Designing a binder for a methylated-DNA-[protein]-cysteine S-methyltransferase DNA binding domain-containing protein

The target is a methylated-DNA-[protein]-cysteine S-methyltransferase DNA binding domain-containing protein from Pseudomonadota.

Target sequence: MADDARERIWRTVGRIPAGQVATYGQVAREAGLGRRARMVGRALRSLPAGSGVPWHRVVNARGEISLPAGSDSAKEQRRRLETEGVIFREGRIDLAKCRWRPSLDELLWGPPVL

Starting binder sequence: QEVPDEELSPEERERRAAQKARIRRVFDMLFEENLEDFKEALKSGGSKEDVRNYLRTKKKLKKEEKKAMKKVDQ

Backbone model:
């Protein structure tokens, strides 16, 4: 059901630490939704005001804010990321430096996957 | 601090080889993720910056893979 997928997306995004970012596709994969990156965008647009879910830490595959340039929401996203130490160069984040890797230690050193 | 294969039992060597194969499989998935991100960026118009980001991430993943492999040898 859409509510279950939406909650998984919100929970996944909630795990992204300050100063790190994830792409829409990455969030979809981490939430167990395969390649359904559009569901991530829809889920984030449906966040209740004041939820505390760090929607601002989700960017597109180019390392860019996907919201319309100059919109209040795009400015707020950039402001929050910059406050967390994320650096933009010509509107892009260096994903090589900032990419969240939530499961890497578990995948490398944890119990084998079935 | 690295323990050479010669100092390991046959069972320990097999476990080391299995862990290295696991590391390779994990990083192959991450390389594929990076490639898919790059393909998605190209759909949005693609630029020299997209190529640089792809190559920079690939290089970082290679370094991290080497580090993980070296840790297994400890």
């Amino acid at each position: 059901m859409a509510d279950d997928a939406r909650e998984r997306i919100w929970r996944t995004v909630g795990r992204i630490p300050a100063g790190q970012v994830a792409t829409y596709g990455q969030v979809a994969r981490e939430a167990g939704l395969g390649r359904r990156a559009r569901m991530v965008g829809r889920a984030l647009r449906s966040l209740p005001a004041g939820s505390g879910v760090p929607w601002h830490r989700v960017v597109n595959a180019r390392g860019e804010i996907s919201l319309p340039a100059g919109s209040d929401s795009a400015k707020e996203q950039r402001r929050r990321l910059e406050t967390e130490g994320v650096i933009f160069r010509e509107g892009r984040i260096d994903l090589a430096k900032c990419r969240w890797r939530p499961s890497l230690d578990e995948l490398l050193w944890g119990p084998p996957v079935l | 601090q690295e323990v050479p294969d010669e100092e390991l039992s046959p069972e320990e060597r097999e476990r080391r080889a299995a862990q290295k194969a696991r590391i390779r499989r994990v990083f192959d998935m991450l390389f594929e993720e990076n490639l898919e991100d790059f393909k998605e960026a190209l759909k949005s118009g693609g630029s020299k910056e997209d190529v640089r980001n792809y190559l920079r991430t690939k290089k970082k993943l290679k370094k991290e893979e080497k580090k993980a492999m070296k840790k297994v040898d400890q």

Every structure and every change in binding described here is the output of computer modelling of the interface, not of an experiment.

The first mutant has leucine in place of Asp37, in the binder's first helix. It is computed to be unfavorable, so the starting design remains the running best. Asp37 packs on the target's Ala61 and forms a salt bridge with its Arg99. With leucine, the model no longer settles on a reliable arrangement. A likely reason is that leucine has no charge to offer the arginine.

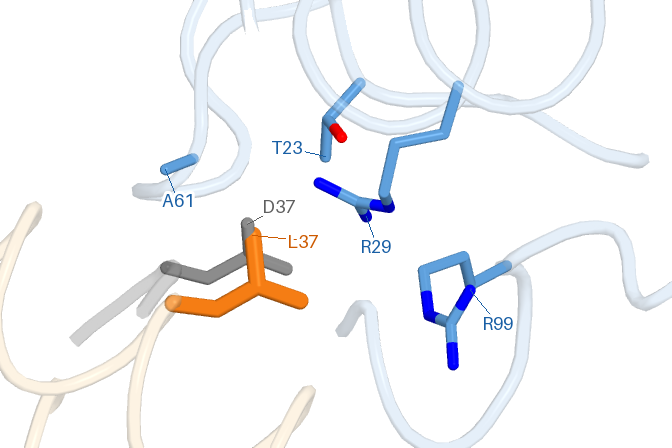
Leucine in place of Asp37, with the old side chain in gray, the new one in orange and the target's Thr23, Arg29, Ala61 and Arg99 in blue. Only one of the repeated predictions is pictured each time, with dashes for its possible hydrogen bonds; only those that persist from model to model count as bonds in the text.

Next comes glutamine in place of Asn53, in the binder's second helix. This change is computed to be strongly favorable and is carried forward. Asn53 makes only slight contact with the target's Arg62 and Arg92. Gln53 hydrogen-bonds to the target's Asp94 and to the backbone of Leu95, and packs on both residues. The amide is the same, so the gain probably comes from the longer side chain.

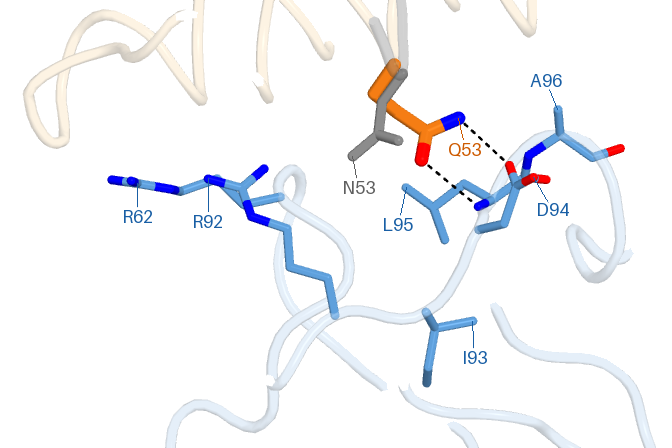
Glutamine in place of Asn53, near the target's Arg62, Arg92, Asp94 and Leu95.

Another mutant puts glycine in place of Glu33, in the first helix. Computed to be strongly unfavorable, it leaves the running best as it was. Glu33 forms salt bridges with the target's Arg29 and Arg101, and no dependable pose emerges without it. Glycine has no side chain to carry a negative charge, which probably explains much of the loss.

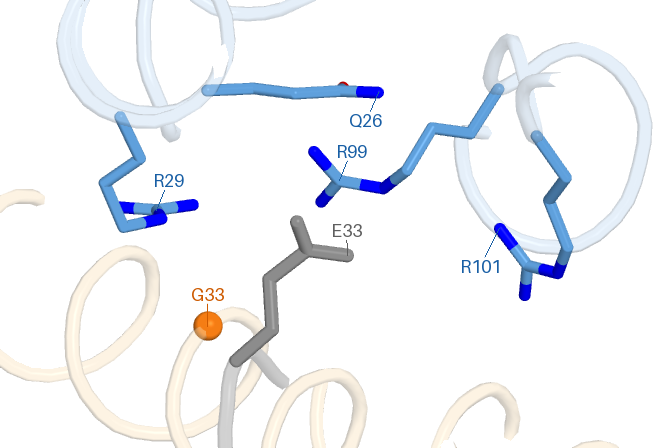
Glycine in place of Glu33, near the target's Gln26, Arg29, Arg99 and Arg101.

At position 49, in the second helix, arginine takes the place of glutamate. The mutant is computed to be unfavorable and is not kept. Glu49 packs on the target's Arg92. Arg49 finds new partners, with a salt bridge to the target's Glu90 and hydrogen bonds to the backbone of Arg89 and Glu90, but it also sits close to Arg92. Nearby, the binder's Ser44 and Ser47 lose hydrogen bonds to Arg62 and Arg92, and its Arg56 no longer packs on Asp94. Repulsion between like charges may outweigh the new contacts.

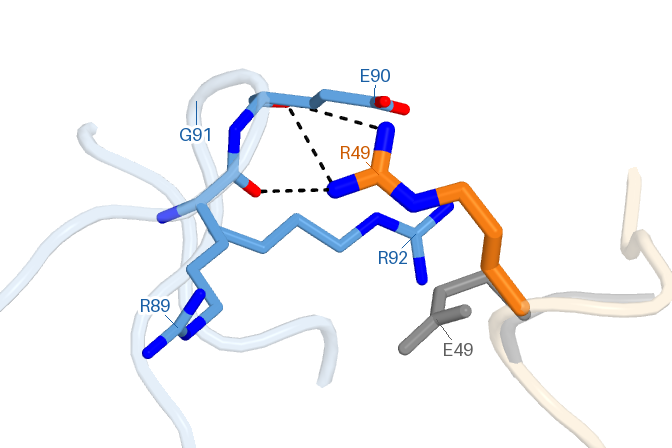
Arginine in place of Glu49, near the target's Arg89, Glu90 and Arg92.

The next change is phenylalanine in place of Arg22, in the first helix, and it is computed to be strongly unfavorable. Arg22 hydrogen-bonds to the backbone of the target's Glu106, Leu107 and Gly110. Phe22 packs on Leu107 and Val113 instead, while the binder's Gln19 loses its contacts with Leu108 and Trp109. Phenylalanine cannot form side-chain hydrogen bonds, and its packing does not seem to make up for them.

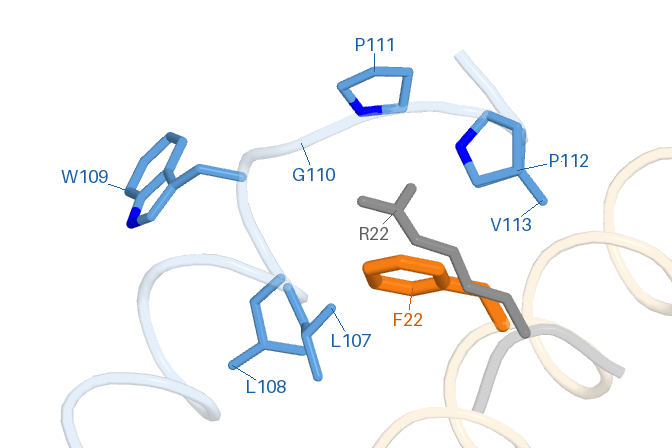
Phenylalanine in place of Arg22, near the target's Leu107, Leu108, Gly110 and Val113.

A triple mutant follows: isoleucine in place of Glu40, arginine in place of Glu49 and leucine in place of Arg56. Together the changes are computed to be unfavorable. Glu40 packs on the target's Ala61, whereas Ile40 hardly meets it. Arg49 and Leu56 have no lasting contact, and the salt bridge from Arg56 to the target's Asp94 is gone. The binder also shifts, and its Gln19 loses Leu108 and Trp109. Removing the charge at position 56 may contribute, but the three effects cannot be separated.

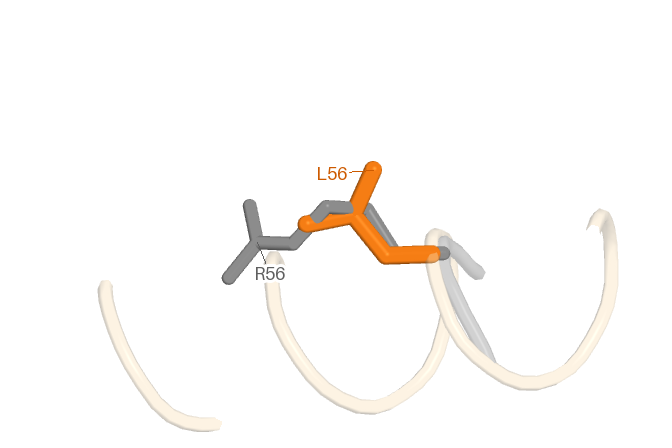
Leucine in place of Arg56, with the old binder laid onto the new pose and no target residue close enough to be drawn.

A quadruple mutant has methionine in place of Gln19, asparagine in place of Ser47, isoleucine in place of Thr57 and arginine in place of Lys66. It is computed to be unfavorable as a set. Met19 still packs on the target's Trp109 but loses the hydrogen bond to the backbone of Leu108, as expected of a side chain without an amide. Asn47 keeps the bond to Arg92, Ile57 gains packing on Leu95 and Ala96, and position 66 touches nothing before or after. Meanwhile, the binder's Gln53 gives up its bonds to Asp94 and Leu95 for one to the backbone of Ala61.

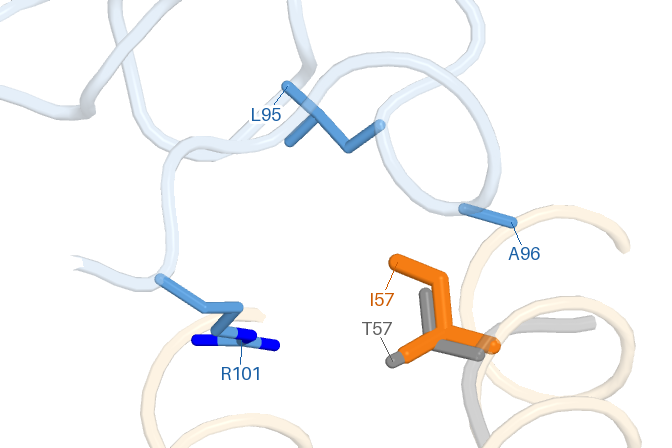
Isoleucine in place of Thr57, near the target's Leu95, Ala96 and Arg101.

Valine in place of Ile23, in the first helix, is computed to be neutral, and the running best stays. Both side chains pack on the target's Leu108 and Trp109. They are similar in size and equally greasy, which fits the lack of any real difference.

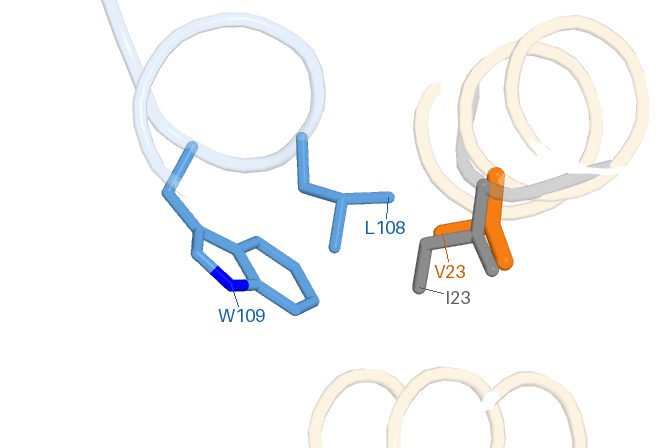
Valine in place of Ile23, near the target's Leu108 and Trp109.

The following mutant combines methionine in place of Ala41, histidine in place of Glu49, leucine in place of Gln53 and tyrosine in place of Thr57. It is computed to be strongly unfavorable, with no trustworthy placement of the binder. The changes disturb packing on the target's Arg62 and Arg92, and replace the glutamine that bonds to Asp94 and Leu95. Leucine cannot form those hydrogen bonds, which may be part of the trouble, though no single change can be blamed.

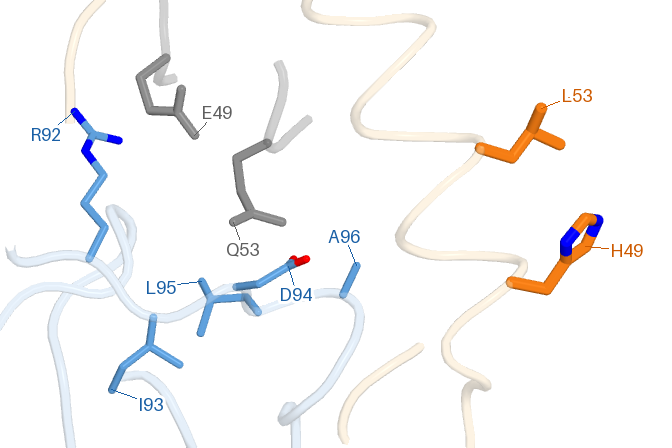
Leucine in place of Gln53 and histidine in place of Glu49, laid onto the earlier pose near the target's Arg92, Asp94 and Leu95.

In the second helix, glutamate in place of Leu61 is computed to be strongly unfavorable. Leu61 only grazes the target's Arg101, and with glutamate the predicted interface becomes unreliable. A negative charge near an arginine might have been expected to help, so the contacts do not explain this result.

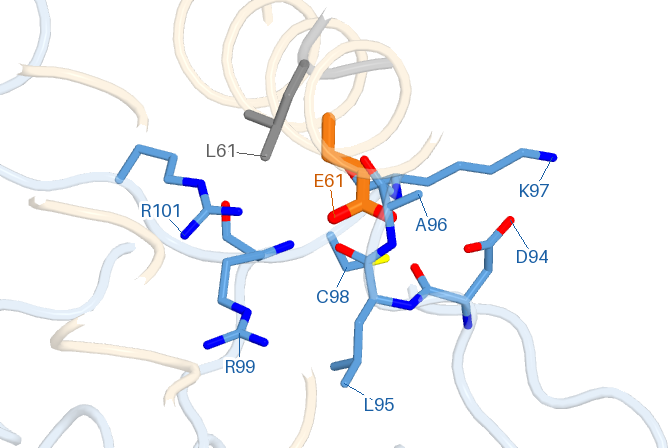
Glutamate in place of Leu61, laid onto the earlier pose near the target's Leu95, Ala96, Arg99 and Arg101.

Position 33 is tried again, this time with arginine in place of Glu33. The mutant is computed to be strongly unfavorable. The salt bridges to the target's Arg29 and Arg101 give way to one with its Glu30, and the binder shifts. The binder's Asp37 loses its salt bridge with Arg99, and Glu40 its packing on Ala61. Reversing the charge beside a group of arginines is the probable cause.

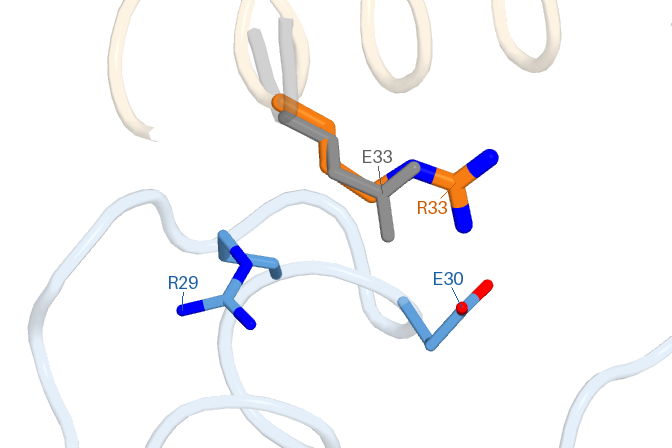
Arginine in place of Glu33, with the old binder laid onto the new pose near the target's Arg29 and Glu30.

Four changes come together in the next mutant: phenylalanine in place of Glu33, glycine in place of Ser44, alanine in place of Asp50 and tyrosine in place of Arg56. The set is computed to be strongly unfavorable, and the model cannot place it with confidence. It removes charged partners of the target's Arg29, Arg101, Arg62, Arg92 and Asp94. That loss of charge pairing is a reasonable explanation for the set, not for any one member.

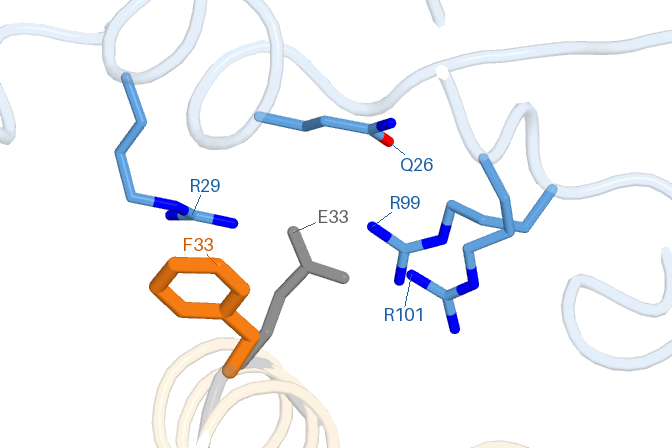
Phenylalanine in place of Glu33, laid onto the earlier pose near the target's Gln26, Arg29, Arg99 and Arg101.

In the loop between the helices, isoleucine in place of Ser47 is computed to be strongly unfavorable. Ser47 hydrogen-bonds to the target's Arg92, and the replacement yields no dependable pose. Isoleucine is bulkier and has no polar group to meet the arginine, which probably accounts for the loss.

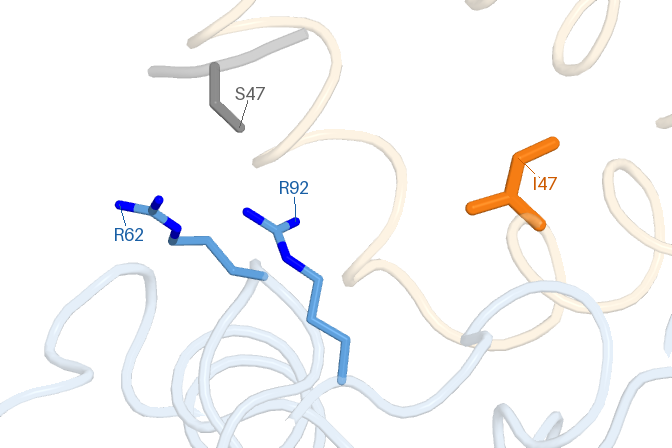
Isoleucine in place of Ser47, laid onto the earlier pose near the target's Arg62 and Arg92.

Another quadruple mutant has isoleucine in place of Arg22, aspartate in place of Glu33, lysine in place of Glu36 and asparagine in place of Asp50. It is computed to be strongly unfavorable, again without a reliable pose. Arg22 bonds to the target's backbone, while Glu33, Glu36 and Asp50 form salt bridges with its arginines. Only aspartate keeps the original charge, so weakened charge pairing may be to blame, but the shares remain unknown.

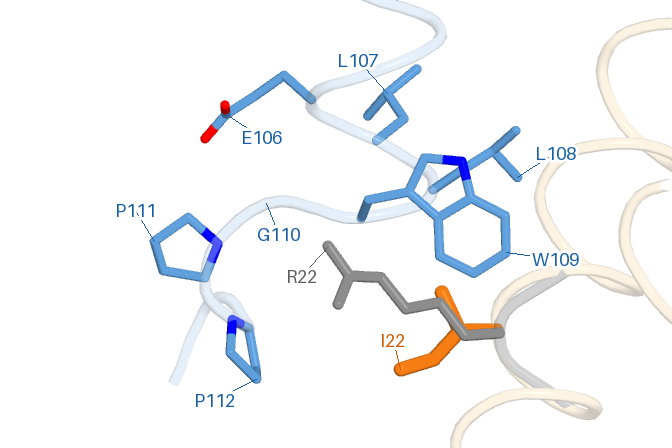
Isoleucine in place of Arg22, laid onto the earlier pose near the target's Glu106, Leu107, Leu108 and Gly110.

Next, isoleucine replaces Val3, valine replaces Asn34 and glutamate replaces Thr57. The triple mutant is computed to be strongly favorable, and all three changes are carried forward. Position 3 touches nothing, and Val34 only brushes the target's Arg99. Glu57 packs on Leu95 and Ala96 and forms a salt bridge with Arg99, where Thr57 made only slight contact. The binder's Asp37 also gains a hydrogen bond to Thr23, though Glu33 loses its salt bridge with Arg101. The new charge pair at position 57 is the most visible reason, but no mutant isolates it.

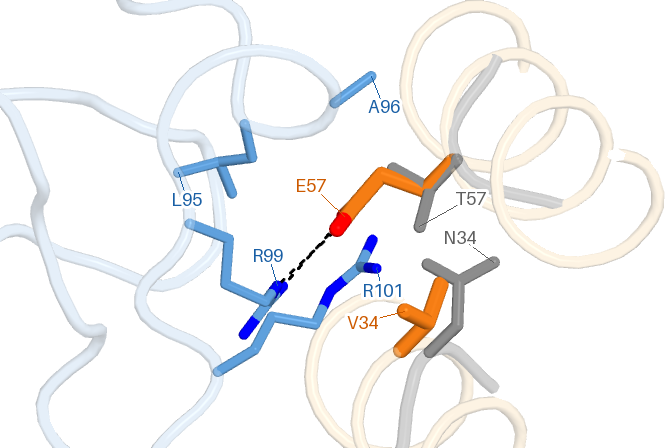
Glutamate in place of Thr57 and valine in place of Asn34, near the target's Leu95, Ala96, Arg99 and Arg101.

On this new background, arginine replaces Glu33, proline replaces Glu40, phenylalanine replaces Glu49 and histidine replaces Asp50. Together they are computed to be strongly unfavorable. Arg33 pairs with the target's Glu30 but lies close to Arg29 and Arg101, while the other three new residues have no steady contact. The binder shifts, and Asp37 loses Thr23 and Ala61. Fewer negative charges facing arginines could explain the result, without singling out one change.

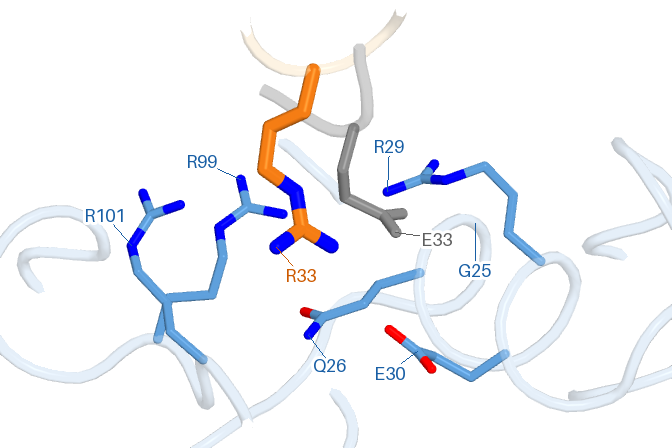
Arginine in place of Glu33, near the target's Arg29, Glu30, Arg99 and Arg101.

Lysine in place of Ser44, near the end of the first helix, is computed to be unfavorable. Ser44 hydrogen-bonds to the target's Arg62, while Lys44 scarcely meets Asn60 and Arg62. Elsewhere, the binder's Glu64 loses its salt bridge with Arg101. Lysine and Arg62 are both positive, so repulsion is a plausible cause.

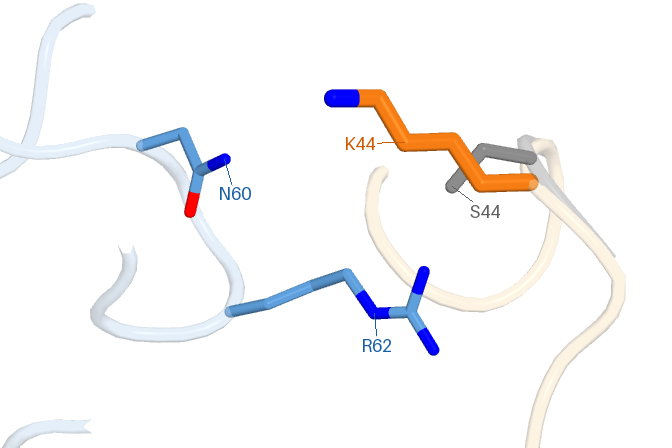
Lysine in place of Ser44, near the target's Asn60 and Arg62.

The next set is leucine in place of Glu40, leucine in place of Glu49, lysine in place of Gln53 and glutamate in place of Arg56. It is computed to be strongly unfavorable. All four positions lose their steady contacts, including those with the target's Asp94, and the binder shifts. Glutamate would repel Asp94 where arginine attracts it, which may contribute to the combined loss.

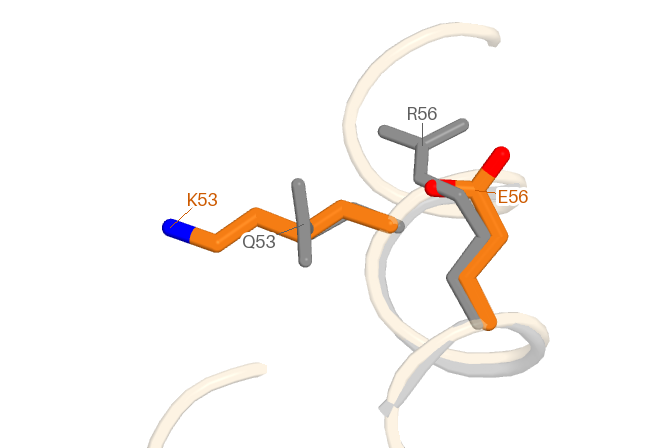
Lysine in place of Gln53 and glutamate in place of Arg56, with the old binder laid onto the new pose and no target residue close enough to be drawn.

Arginine in place of Met29, glycine in place of Glu33, methionine in place of Ser44 and methionine in place of Glu64 make up another mutant. It is computed to be favorable, and all four changes are kept. Position 29 touches nothing before or after. Gly33 gives up the salt bridge with the target's Arg29 but bonds to that residue through its own backbone. Met44 packs on Asn60 and Arg62, and Met64 packs on Arg101 in place of a salt bridge. The added methionine packing may offset the lost charges, but the contributions cannot be separated.

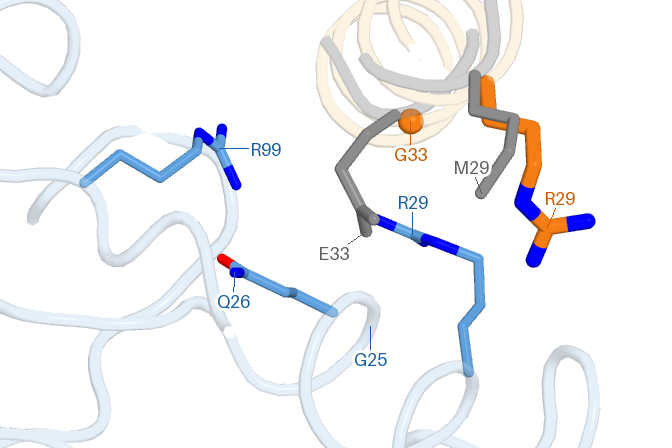
Glycine in place of Glu33 and arginine in place of Met29, near the target's Gly25, Gln26, Arg29 and Arg99.

This last mutant is the overall best, and it is computed to be strongly favorable against the starting design.

Final binder sequence: QEIPDEELSPEERERRAAQKARIRRVFDRLFEGVLEDFKEALKMGGSKEDVRQYLREKKKLKKMEKKAMKKVDQ

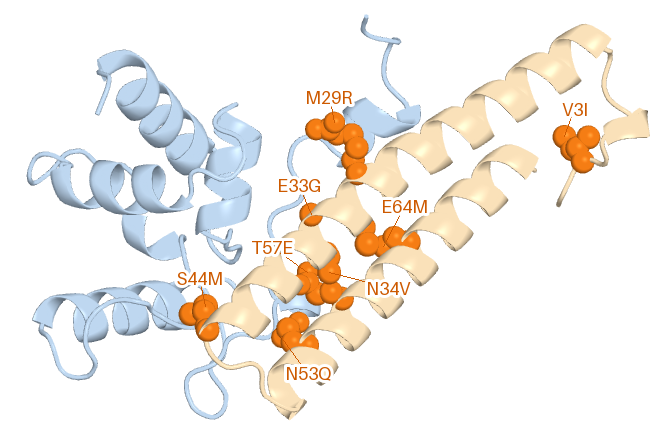
The whole final complex, with the target in pale blue, the binder in pale orange and the side chains that differ from the start as orange spheres.

What this target wants, according to the predictions, is a binder with negative charge facing its arginines. Asp37 is the clearest case, and Asp50 and Glu57 fit the same pattern, though they were changed only in company. Glu49 is better left alone than turned into arginine. Position 33 depends on its surroundings: glycine alone is unfavorable early on, yet it belongs to the favorable final set. Arginine there is unfavorable both alone and in combination.

Polar reach matters too. The predictions favor Arg22 for the backbone around the target's Glu106 to Gly110, glutamine at 53 for Asp94 and Leu95, and a small polar residue at 47 for Arg92. Arg56 pairs with Asp94, and every set that replaces it is unfavorable. Position 23 needs a greasy side chain for Leu108 and Trp109, and either isoleucine or valine serves. Position 61 favors leucine over glutamate for reasons the contacts do not show. Methionine at 44 and 64 looks promising, but only as part of a set.

The things to avoid are positive charge beside the target's arginines, greasy replacements for residues that hydrogen-bond, and the assumption that a new contact makes up for those it displaces.